Editing a nanobody against nitrogen regulatory protein P-II

The surface this nanobody covers on the bacterial nitrogen regulatory protein P-II is mostly helix, with one loop residue alongside. It combines a nonpolar patch of alanines, an isoleucine and a tyrosine with several polar and charged side chains.

Target sequence: MIKIEAIVRTSRFEAVKDALTQIGIQGITVSEVKGCGKQKGAVEHYRGSEYEIILHPKVKIEIVTVKDNMDKIIAAIEYGARTGEIGDGKIFVSEIIEAVQVRTGQRGVGVL

Starting nanobody: EVQLVESGGGLVQAGGSLRLSCVASGIILGNGMMAWYRQPPGNERDWVATILGTRTDYADSVKGRFTVSRDNAKNTLYLQMNSLEPEDTATYYCWDVINDIWGQGTLVTVSS

Predicted complex (target, then binder):
């Protein structure tokens, strides 16, 4: 089992959702977040002083799924989110060691 | 059995053009997500282009020179490659993203 986390432009979320739907992925969790990456807003000078980190609104998309879905989900997120400009976001994949359905206490990939 | 078969590769001089075909059998491509990748000699596969429905996206290195299209009546994905450069030398693969099926590849060699 894997978790795929994508941080993308808010303006690109609908395109990502549409692409994920077309490849048959529907179980997603979405949150509004703020972040900065390698954009030049992290350290700025103003009147000779170092400046605060500037955070931008982003959307985080979380998908927990089987490993066989990894490549197609990454492709769909890239397709939906890519503009070609700095700040398009990042995709992280991590291993999930256990999933538990709260209602039943059932465990493993079958609860997804 | 579902298969994707690429063709149209060959030797071409720099500045020339080629059109690659990817013919599907055993499945209908429809408006699903399809992609072109390429593997330069001794390197990993690099993304080239993606199509979903009528919408397309391209790697920066090929944008403006390559065009992806499909012909649903022929169950075929195309890659029109113009203004070819020696750096475009690679084996080109098509990928049916939904079904996770790759073709066997077609070799393109661009000589200076």
């Amino acid at each position: 089992m894997i978790k795929i986390e994508a941080i993308v432009r808010t303006s690109r979320f609908e395109a990502v959702k549409d692409a994920l739907t077309q490849i048959g992925i529907q179980g997603i969790t979405v949150s509004e977040v703020k972040g900065c990456g390698k954009q030049k807003g992290a350290v700025e000078h103003y009147r000779g002083s170092e400046y605060e980190i500037i955070l931008h609104p982003k959307v985080k998309i979380e998908i927990v799924t089987v490993k066989d879905n990894m490549d197609k989900i990454i492709a769909a997120i890239e397709y939906g989110a890519r503009t070609g400009e700095i700040g398009d976001g990042k995709i992280f994949v991590s291993e999930i060691i256990e999933a538990v359905q709260v209602r039943t206490g059932q465990r493993g990939v079958g609860v997804l | 059995e579902v298969q994707l078969v690429e063709s149209g590769g060959g030797l071409v001089q720099a500045g020339g053009s080629l059109r690659l075909s990817c013919v599907a059998s055993g499945i209908i491509l429809g408006n699903g997500m399809m992609a072109w990748y390429r593997q330069p000699p001794g390197n990993e596969r690099d993304w080239v282009a993606t199509i979903l429905g009528t919408r397309t996206d391209y790697a920066d290195s090929v944008k403006g020179r390559f065009t992806v299209s499909r012909d649903n009546a022929k169950n075929t994905l195309y890659l029109q490659m113009n203004s070819l450069e020696p750096e475009d030398t690679a084996t080109y693969y098509c990928w049916d993203v939904i079904n996770d099926i790759w073709g066997q590849g077609t070799l393109v060699t661009v000589s200076s």

Numbering runs sequentially along each chain and follows no antibody scheme. At the start, the binder's CDR2 loop gathers around target Tyr79, Met33 of CDR1 lies on the nonpolar patch, and framework Trp47 rests against target Arg82. CDR3 covers target Ile23, Asp71, Lys72 and Ala75. All structures and outcomes here are predicted, not measured. Each trial edits the best design so far, called the template, and is compared with it.

Trial 1 makes Thr50Ile in CDR2, where the threonine rests against target Tyr79. The design ranks worse. Isoleucine still meets Tyr79, but binder Arg55 loses its hydrogen bond to that residue's backbone, so the extra bulk may disturb how the loop sits.

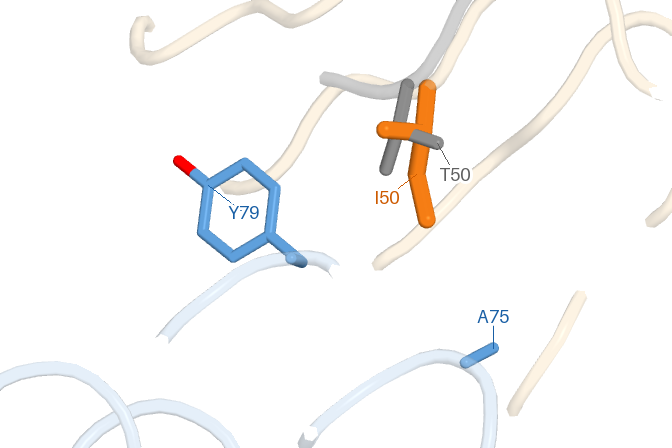
Thr50Ile is shown with the old side chain in gray, the new one in orange, and target Ala75 and Tyr79 in blue. Only one of the repeated predictions is pictured each time, with dashes for its possible hydrogen bonds; the text follows the consensus of the predictions, so the two can differ.

Trial 2, Asp100Ala, removes a CDR3 carboxylate that only grazes target Asp68. Predicted binding is weaker. The nanobody can no longer be placed with confidence, which so faint a contact does not explain.

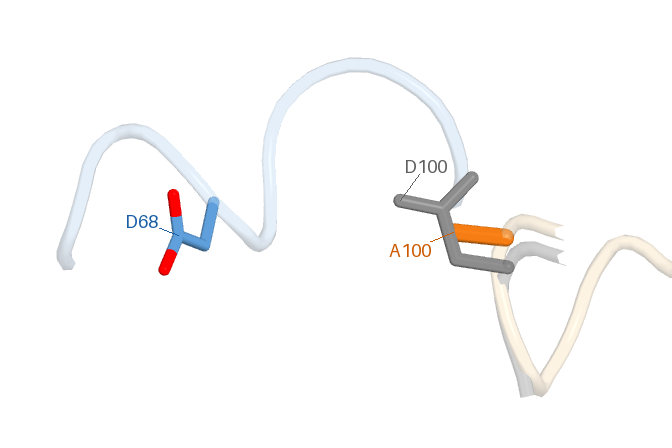
Asp100Ala is shown with target Asp68.

Trial 3 is Met33Leu/Asp100Glu. The methionine lies against target Ile23, Ala76 and Tyr79, while the aspartate brushes Asp68. This pair scores far below the template. No reliable pose emerges, and the effects of a branched side chain at 33 and a longer acid at 100 cannot be separated.

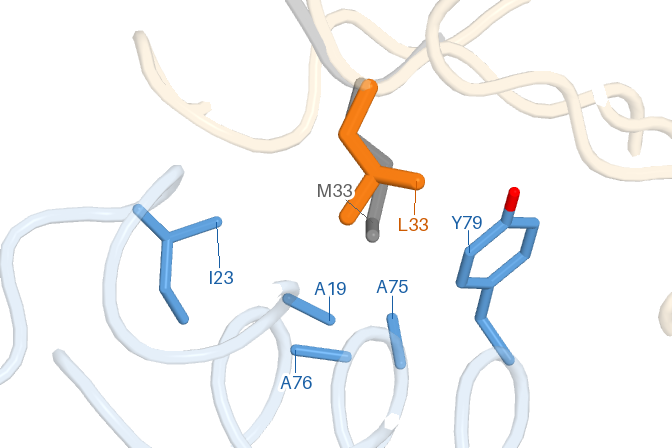
Met33Leu appears with target Ile23, Ala76 and Tyr79.

Trial 4 combines Ile28Thr/Asp57Gln. Ile28 in CDR1 has no lasting target contact, and Asp57 in CDR2 touches target Tyr79 and forms a salt bridge with Arg82. The design ranks better, and both edits enter the template. Gln57 lies against both target residues, hydrogen bonding to Arg82 and to the Tyr79 backbone. Binder Arg55 gives up its packing on Tyr79 and its bond to that backbone, but also escapes the like charge of target Arg12. An amide can both donate and accept hydrogen bonds, which plausibly suits this spot, although neither edit is tested alone.

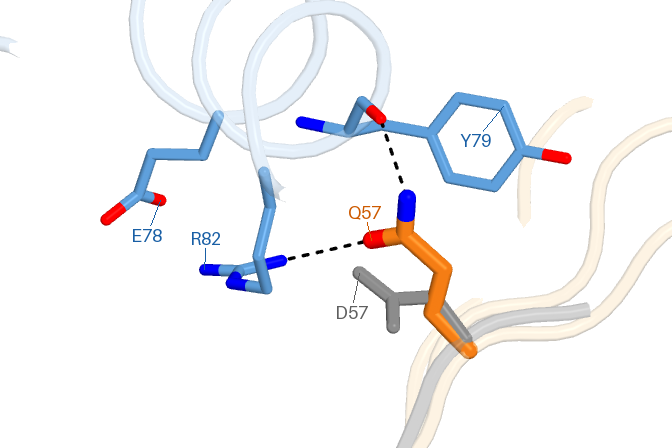
Asp57Gln is shown with target Glu78, Tyr79 and Arg82.

Trial 5 makes Leu52Ile/Trp95Val/Val97Ile. Leu52 in CDR2 contacts target Gln22 and Tyr79; in CDR3, Trp95 covers target Asp71 and Ala75, and Val97 meets Lys72. Predicted binding is far weaker, and the pose becomes uncertain. Losing the broad indole ring is a plausible cause, but the other edits may contribute.

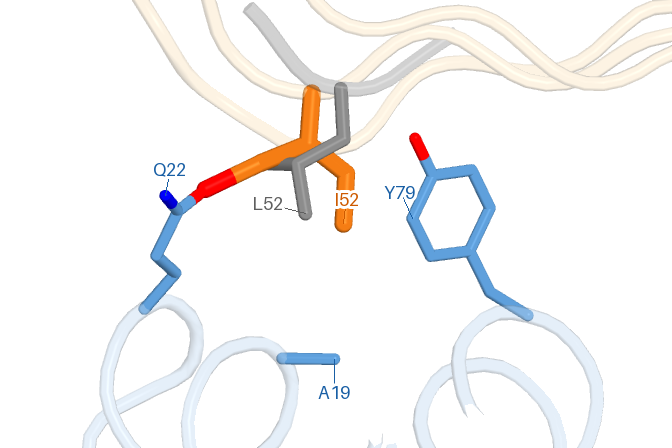
Leu52Ile appears with target Ala19, Gln22 and Tyr79.

Trial 6, Thr50Asp/Leu52Phe, changes two residues that touch target Tyr79, the leucine also reaching Gln22. It ranks far worse. Yet those contacts persist, Asp50 gains a salt bridge with target Arg82, and Phe52 reaches Ala19 and hydrogen bonds to Tyr79 through its own backbone. The contacts do not explain the drop, though shielding a charge from water or fitting a rigid ring could carry hidden costs.

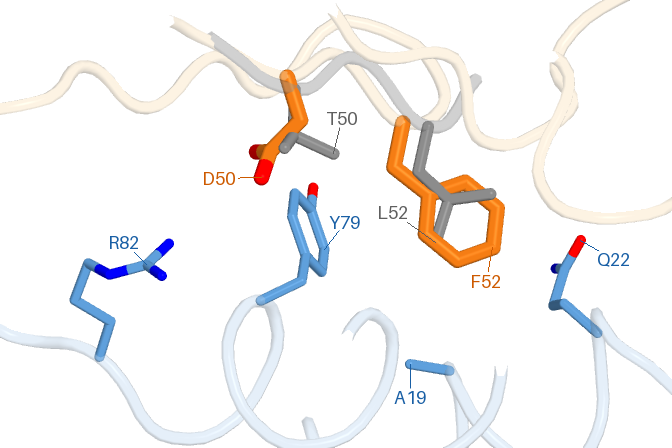
Thr50Asp/Leu52Phe is shown with target Ala19, Gln22, Tyr79 and Arg82.

Trial 7 pairs Thr50Asp/Arg55Lys in CDR2. The threonine leans on target Tyr79, which the arginine now only skims. The result scores below the template. Asp50 again bridges to target Arg82 and the Lys55 backbone bonds to Tyr79, but binder Gln57 stops packing against Arg82. The new acid may compete with the glutamine for that arginine.

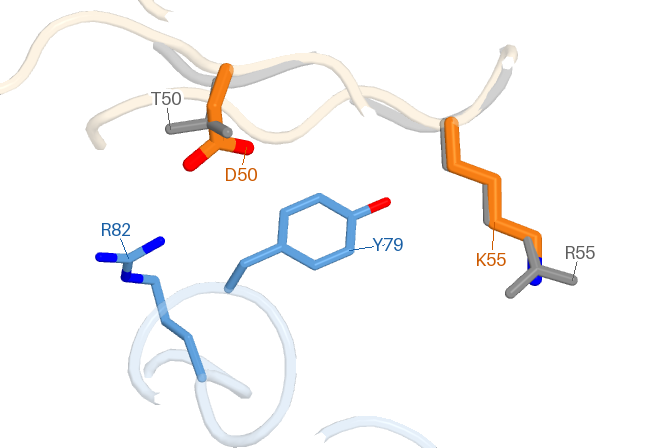
Thr50Asp/Arg55Lys appears with target Tyr79 and Arg82.

Trial 8 is Met33Leu/Asp100Ala. In this template the methionine contacts target Ala75, Ala76 and Tyr79, and the aspartate hardly reaches Asp68. The design ranks worse. Leu33 trades Ala75 for Ile23, and Ala100 has no stable partner. Binder Val97 gains target Ala75, while Arg55 again approaches the like charge of target Arg12. The nanobody may be settling less favorably, through either edit.

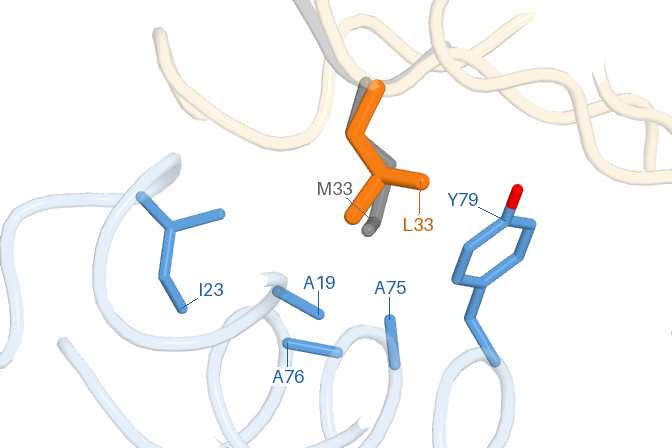
Met33Leu is shown with target Ile23, Ala75, Ala76 and Tyr79.

Trial 9 makes Leu52Phe/Arg55Tyr, where the leucine sits against target Gln22 and Tyr79 and the arginine grazes Tyr79. Predicted binding is much weaker. There is no dependable pose to inspect, but two added rings may crowd CDR2.

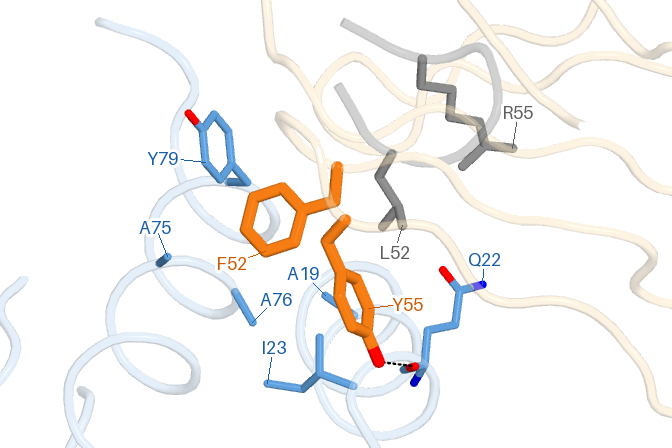
Leu52Phe/Arg55Tyr appears with target Ala19, Gln22, Ile23 and Tyr79.

Trial 10, Ile98Lys, changes a CDR3 residue that rests on target Ile23. It scores above the template and is carried forward. Lys98 keeps that contact and its backbone hydrogen bonds to target Lys72, while binder Val97 now also reaches Ile23. Lysine's long carbon stem can pack while its charged tip stays in water, so the gain probably reflects a better seated loop; no salt bridge appears.

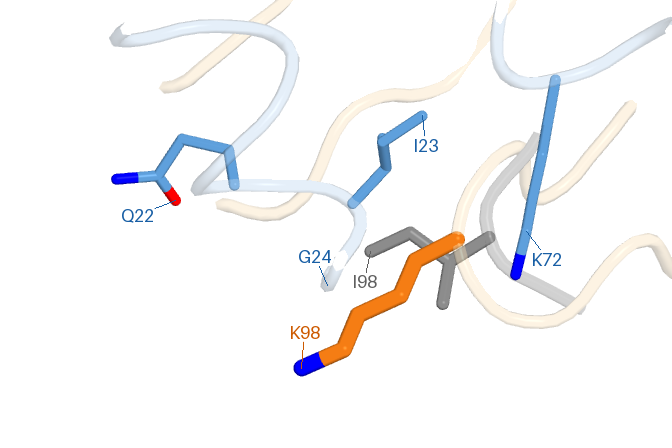
Ile98Lys is shown with target Gln22, Ile23, Gly24 and Lys72.

Trial 11 combines Leu29Ile/Leu52Met/Thr56Ala. Leu29 in CDR1 makes no consistent contact, Leu52 now touches target Ala19, Gln22 and Tyr79, and Thr56 in CDR2 brushes Tyr79. Predicted binding is stronger, and all three edits join the template. Met52 keeps the leucine's partners and adds a hydrogen bond from its backbone to Tyr79, while Ile29 and Ala56 hold no steady contact. Phe52 makes that bond too in trial 6, so methionine's flexibility may matter more than the bond, though the credit cannot be assigned to one edit.

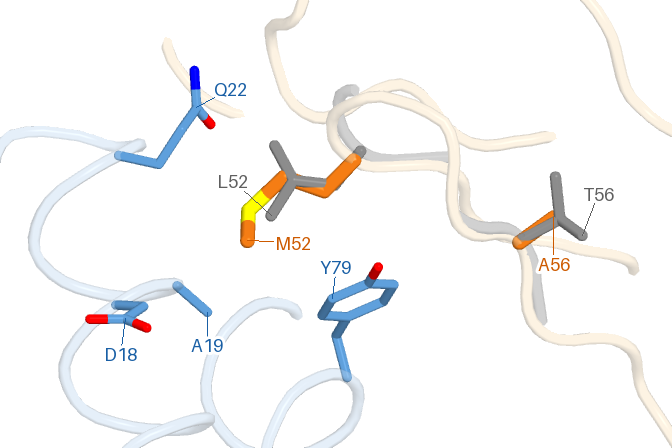
Leu52Met/Thr56Ala appears with target Asp18, Ala19, Gln22 and Tyr79.

Trial 12 is Ile51Arg/Arg55Gln/Trp95Phe. In CDR2, Ile51 skims target Tyr79 and the Arg55 backbone bonds to it, while Trp95 spans target Asp71, Lys72 and Ala75. The design ranks worse. Arg51 finds no lasting partner, Gln55 loses the bond, and Phe95 misses Ala75, which binder Val97 picks up. Binder Asp100 meets target Lys72 but nears the like charge of Asp71. Elsewhere in the binder, Met33 loses target Ile23, Met52 loses Ala19, and Lys98 loses its bond to Lys72. Such scattered changes suggest that the whole interface shifts.

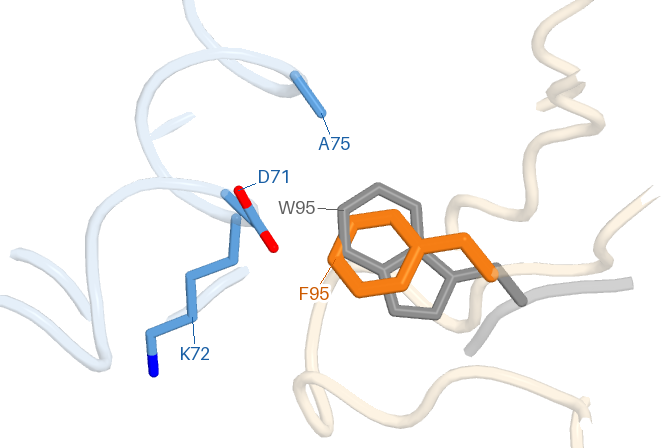
Trp95Phe is shown with target Asp71, Lys72 and Ala75.

Trial 13 makes Asp100Ile, replacing the acid that lightly touches target Asp68. It ranks about level with the template, which keeps its aspartate. Ile100 packs against target Lys72. The charge thus seems dispensable, and the new packing may compensate in a way alanine cannot, although alanine is tried in earlier templates.

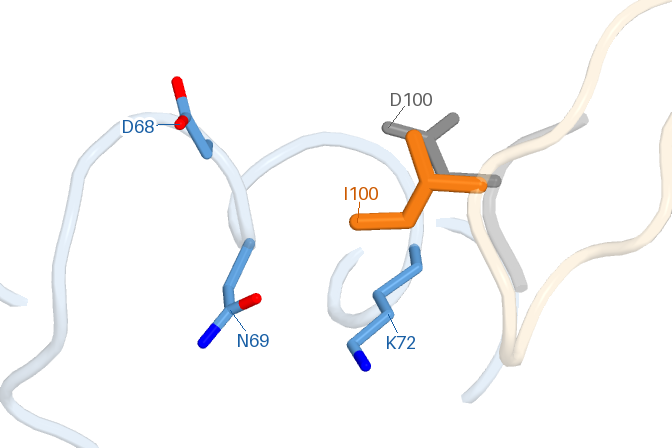
Asp100Ile appears with target Asp68, Asn69 and Lys72.

Trial 14 combines Thr50Ile/Arg55Glu/Trp95Tyr. Thr50 and the Arg55 backbone engage target Tyr79, and Trp95 lies across Asp71, Lys72 and Ala75. The combination scores below the template. Ile50 still touches Tyr79 and Glu55 hydrogen bonds to it. Tyr95 keeps Asp71 and bonds to the Lys72 backbone, but cedes Ala75 to binder Val97. Binder Met52 loses target Ala19, and Asp100 again nears target Asp71. Thr50Ile ranks worse alone in trial 1, so the smaller ring may be only part of the cause.

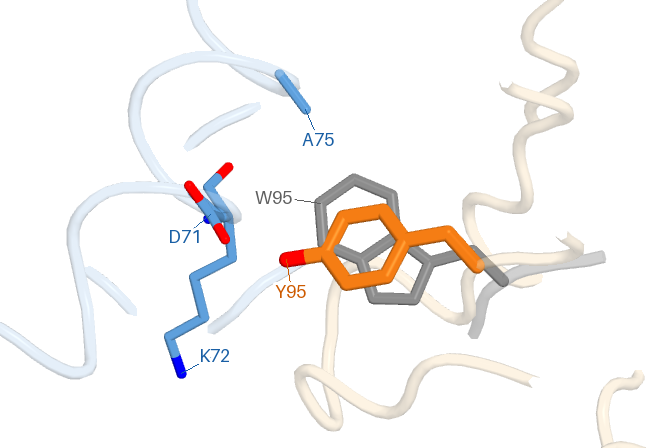
Trp95Tyr is shown with target Asp71, Lys72 and Ala75.

Trial 15, Thr50Asn, puts an amide where threonine meets target Tyr79. Predicted binding is weaker. Asn50 touches the same tyrosine, so the contacts offer no explanation; perhaps threonine's compact shape matters as well as its polarity.

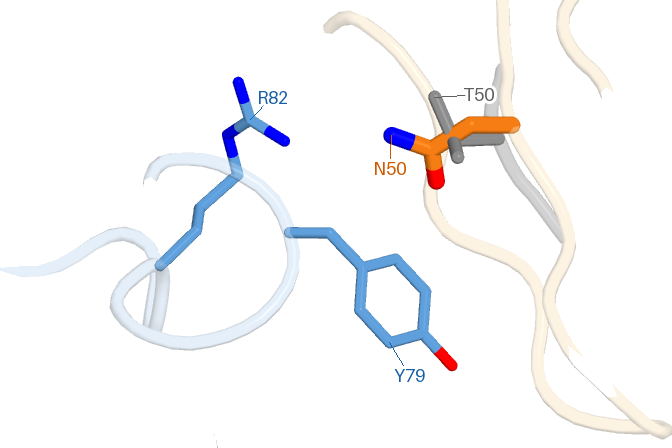
Thr50Asn appears with target Tyr79 and Arg82.

Trial 16 makes Met52His/Trp95Phe. The methionine contacts target Ala19, Gln22 and Tyr79, and the tryptophan covers Asp71, Lys72 and Ala75. The pair ranks worse. His52 loses Ala19, and it and binder Arg55 both lack their backbone bonds to Tyr79. Binder Met33 and Val97 leave target Ile23. As in trial 12, Ala75 passes from Phe95 to Val97, and binder Asp100 approaches target Lys72 and Asp71. The repetition suggests that a smaller ring lets CDR3 slip.

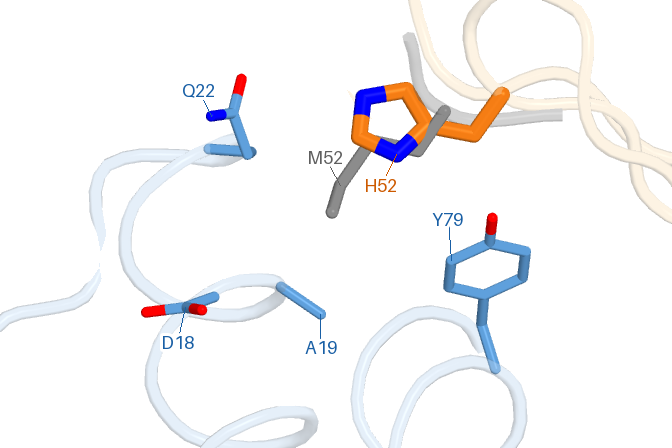
Met52His is shown with target Asp18, Ala19, Gln22 and Tyr79.

The best design overall comes from trial 11 and carries Ile28Thr/Leu29Ile/Leu52Met/Thr56Ala/Asp57Gln/Ile98Lys. It ranks far better than the starting nanobody, and its interface is predicted with confidence.

Final nanobody: EVQLVESGGGLVQAGGSLRLSCVASGITIGNGMMAWYRQPPGNERDWVATIMGTRAQYADSVKGRFTVSRDNAKNTLYLQMNSLEPEDTATYYCWDVKNDIWGQGTLVTVSS

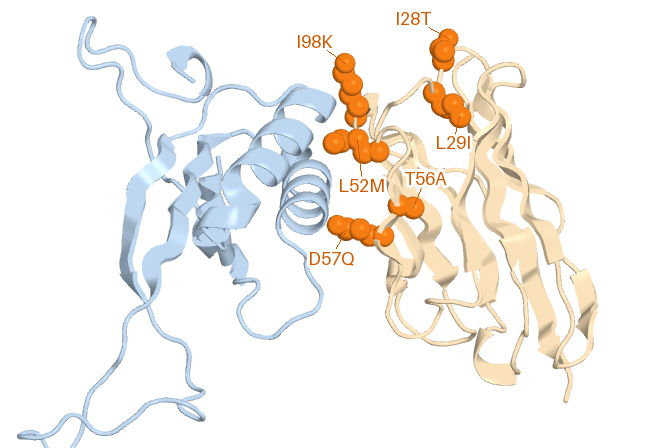
The whole final complex shows the target in pale blue and the binder in pale orange, with side chains that differ from the start as orange spheres.

The predictions favor a binder that surrounds target Tyr79 with compact or flexible side chains: methionine at 33 and 52, threonine at 50, and at 57 a glutamine that bonds to both the Tyr79 backbone and Arg82. The binder's backbone at 52 and 55 also holds that tyrosine, while Trp47, never edited, rests on target Arg82. In CDR3 they favor tryptophan at 95 across target Asp71, Lys72 and Ala75, with valine at 97 and lysine at 98 linking Ile23 and Lys72. Of the retained edits, only Ile98Lys is tested alone.

The predictions disfavor isoleucine or asparagine at 50 and alanine at 100, where isoleucine is tolerated. On the less direct evidence of combined edits, they also disfavor aspartate at 50, leucine at 33, rings at 52 and smaller residues at 95. An added salt bridge to target Arg82 is no assurance of stronger predicted binding, as this surface appears to reward close fit more than extra charge pairing.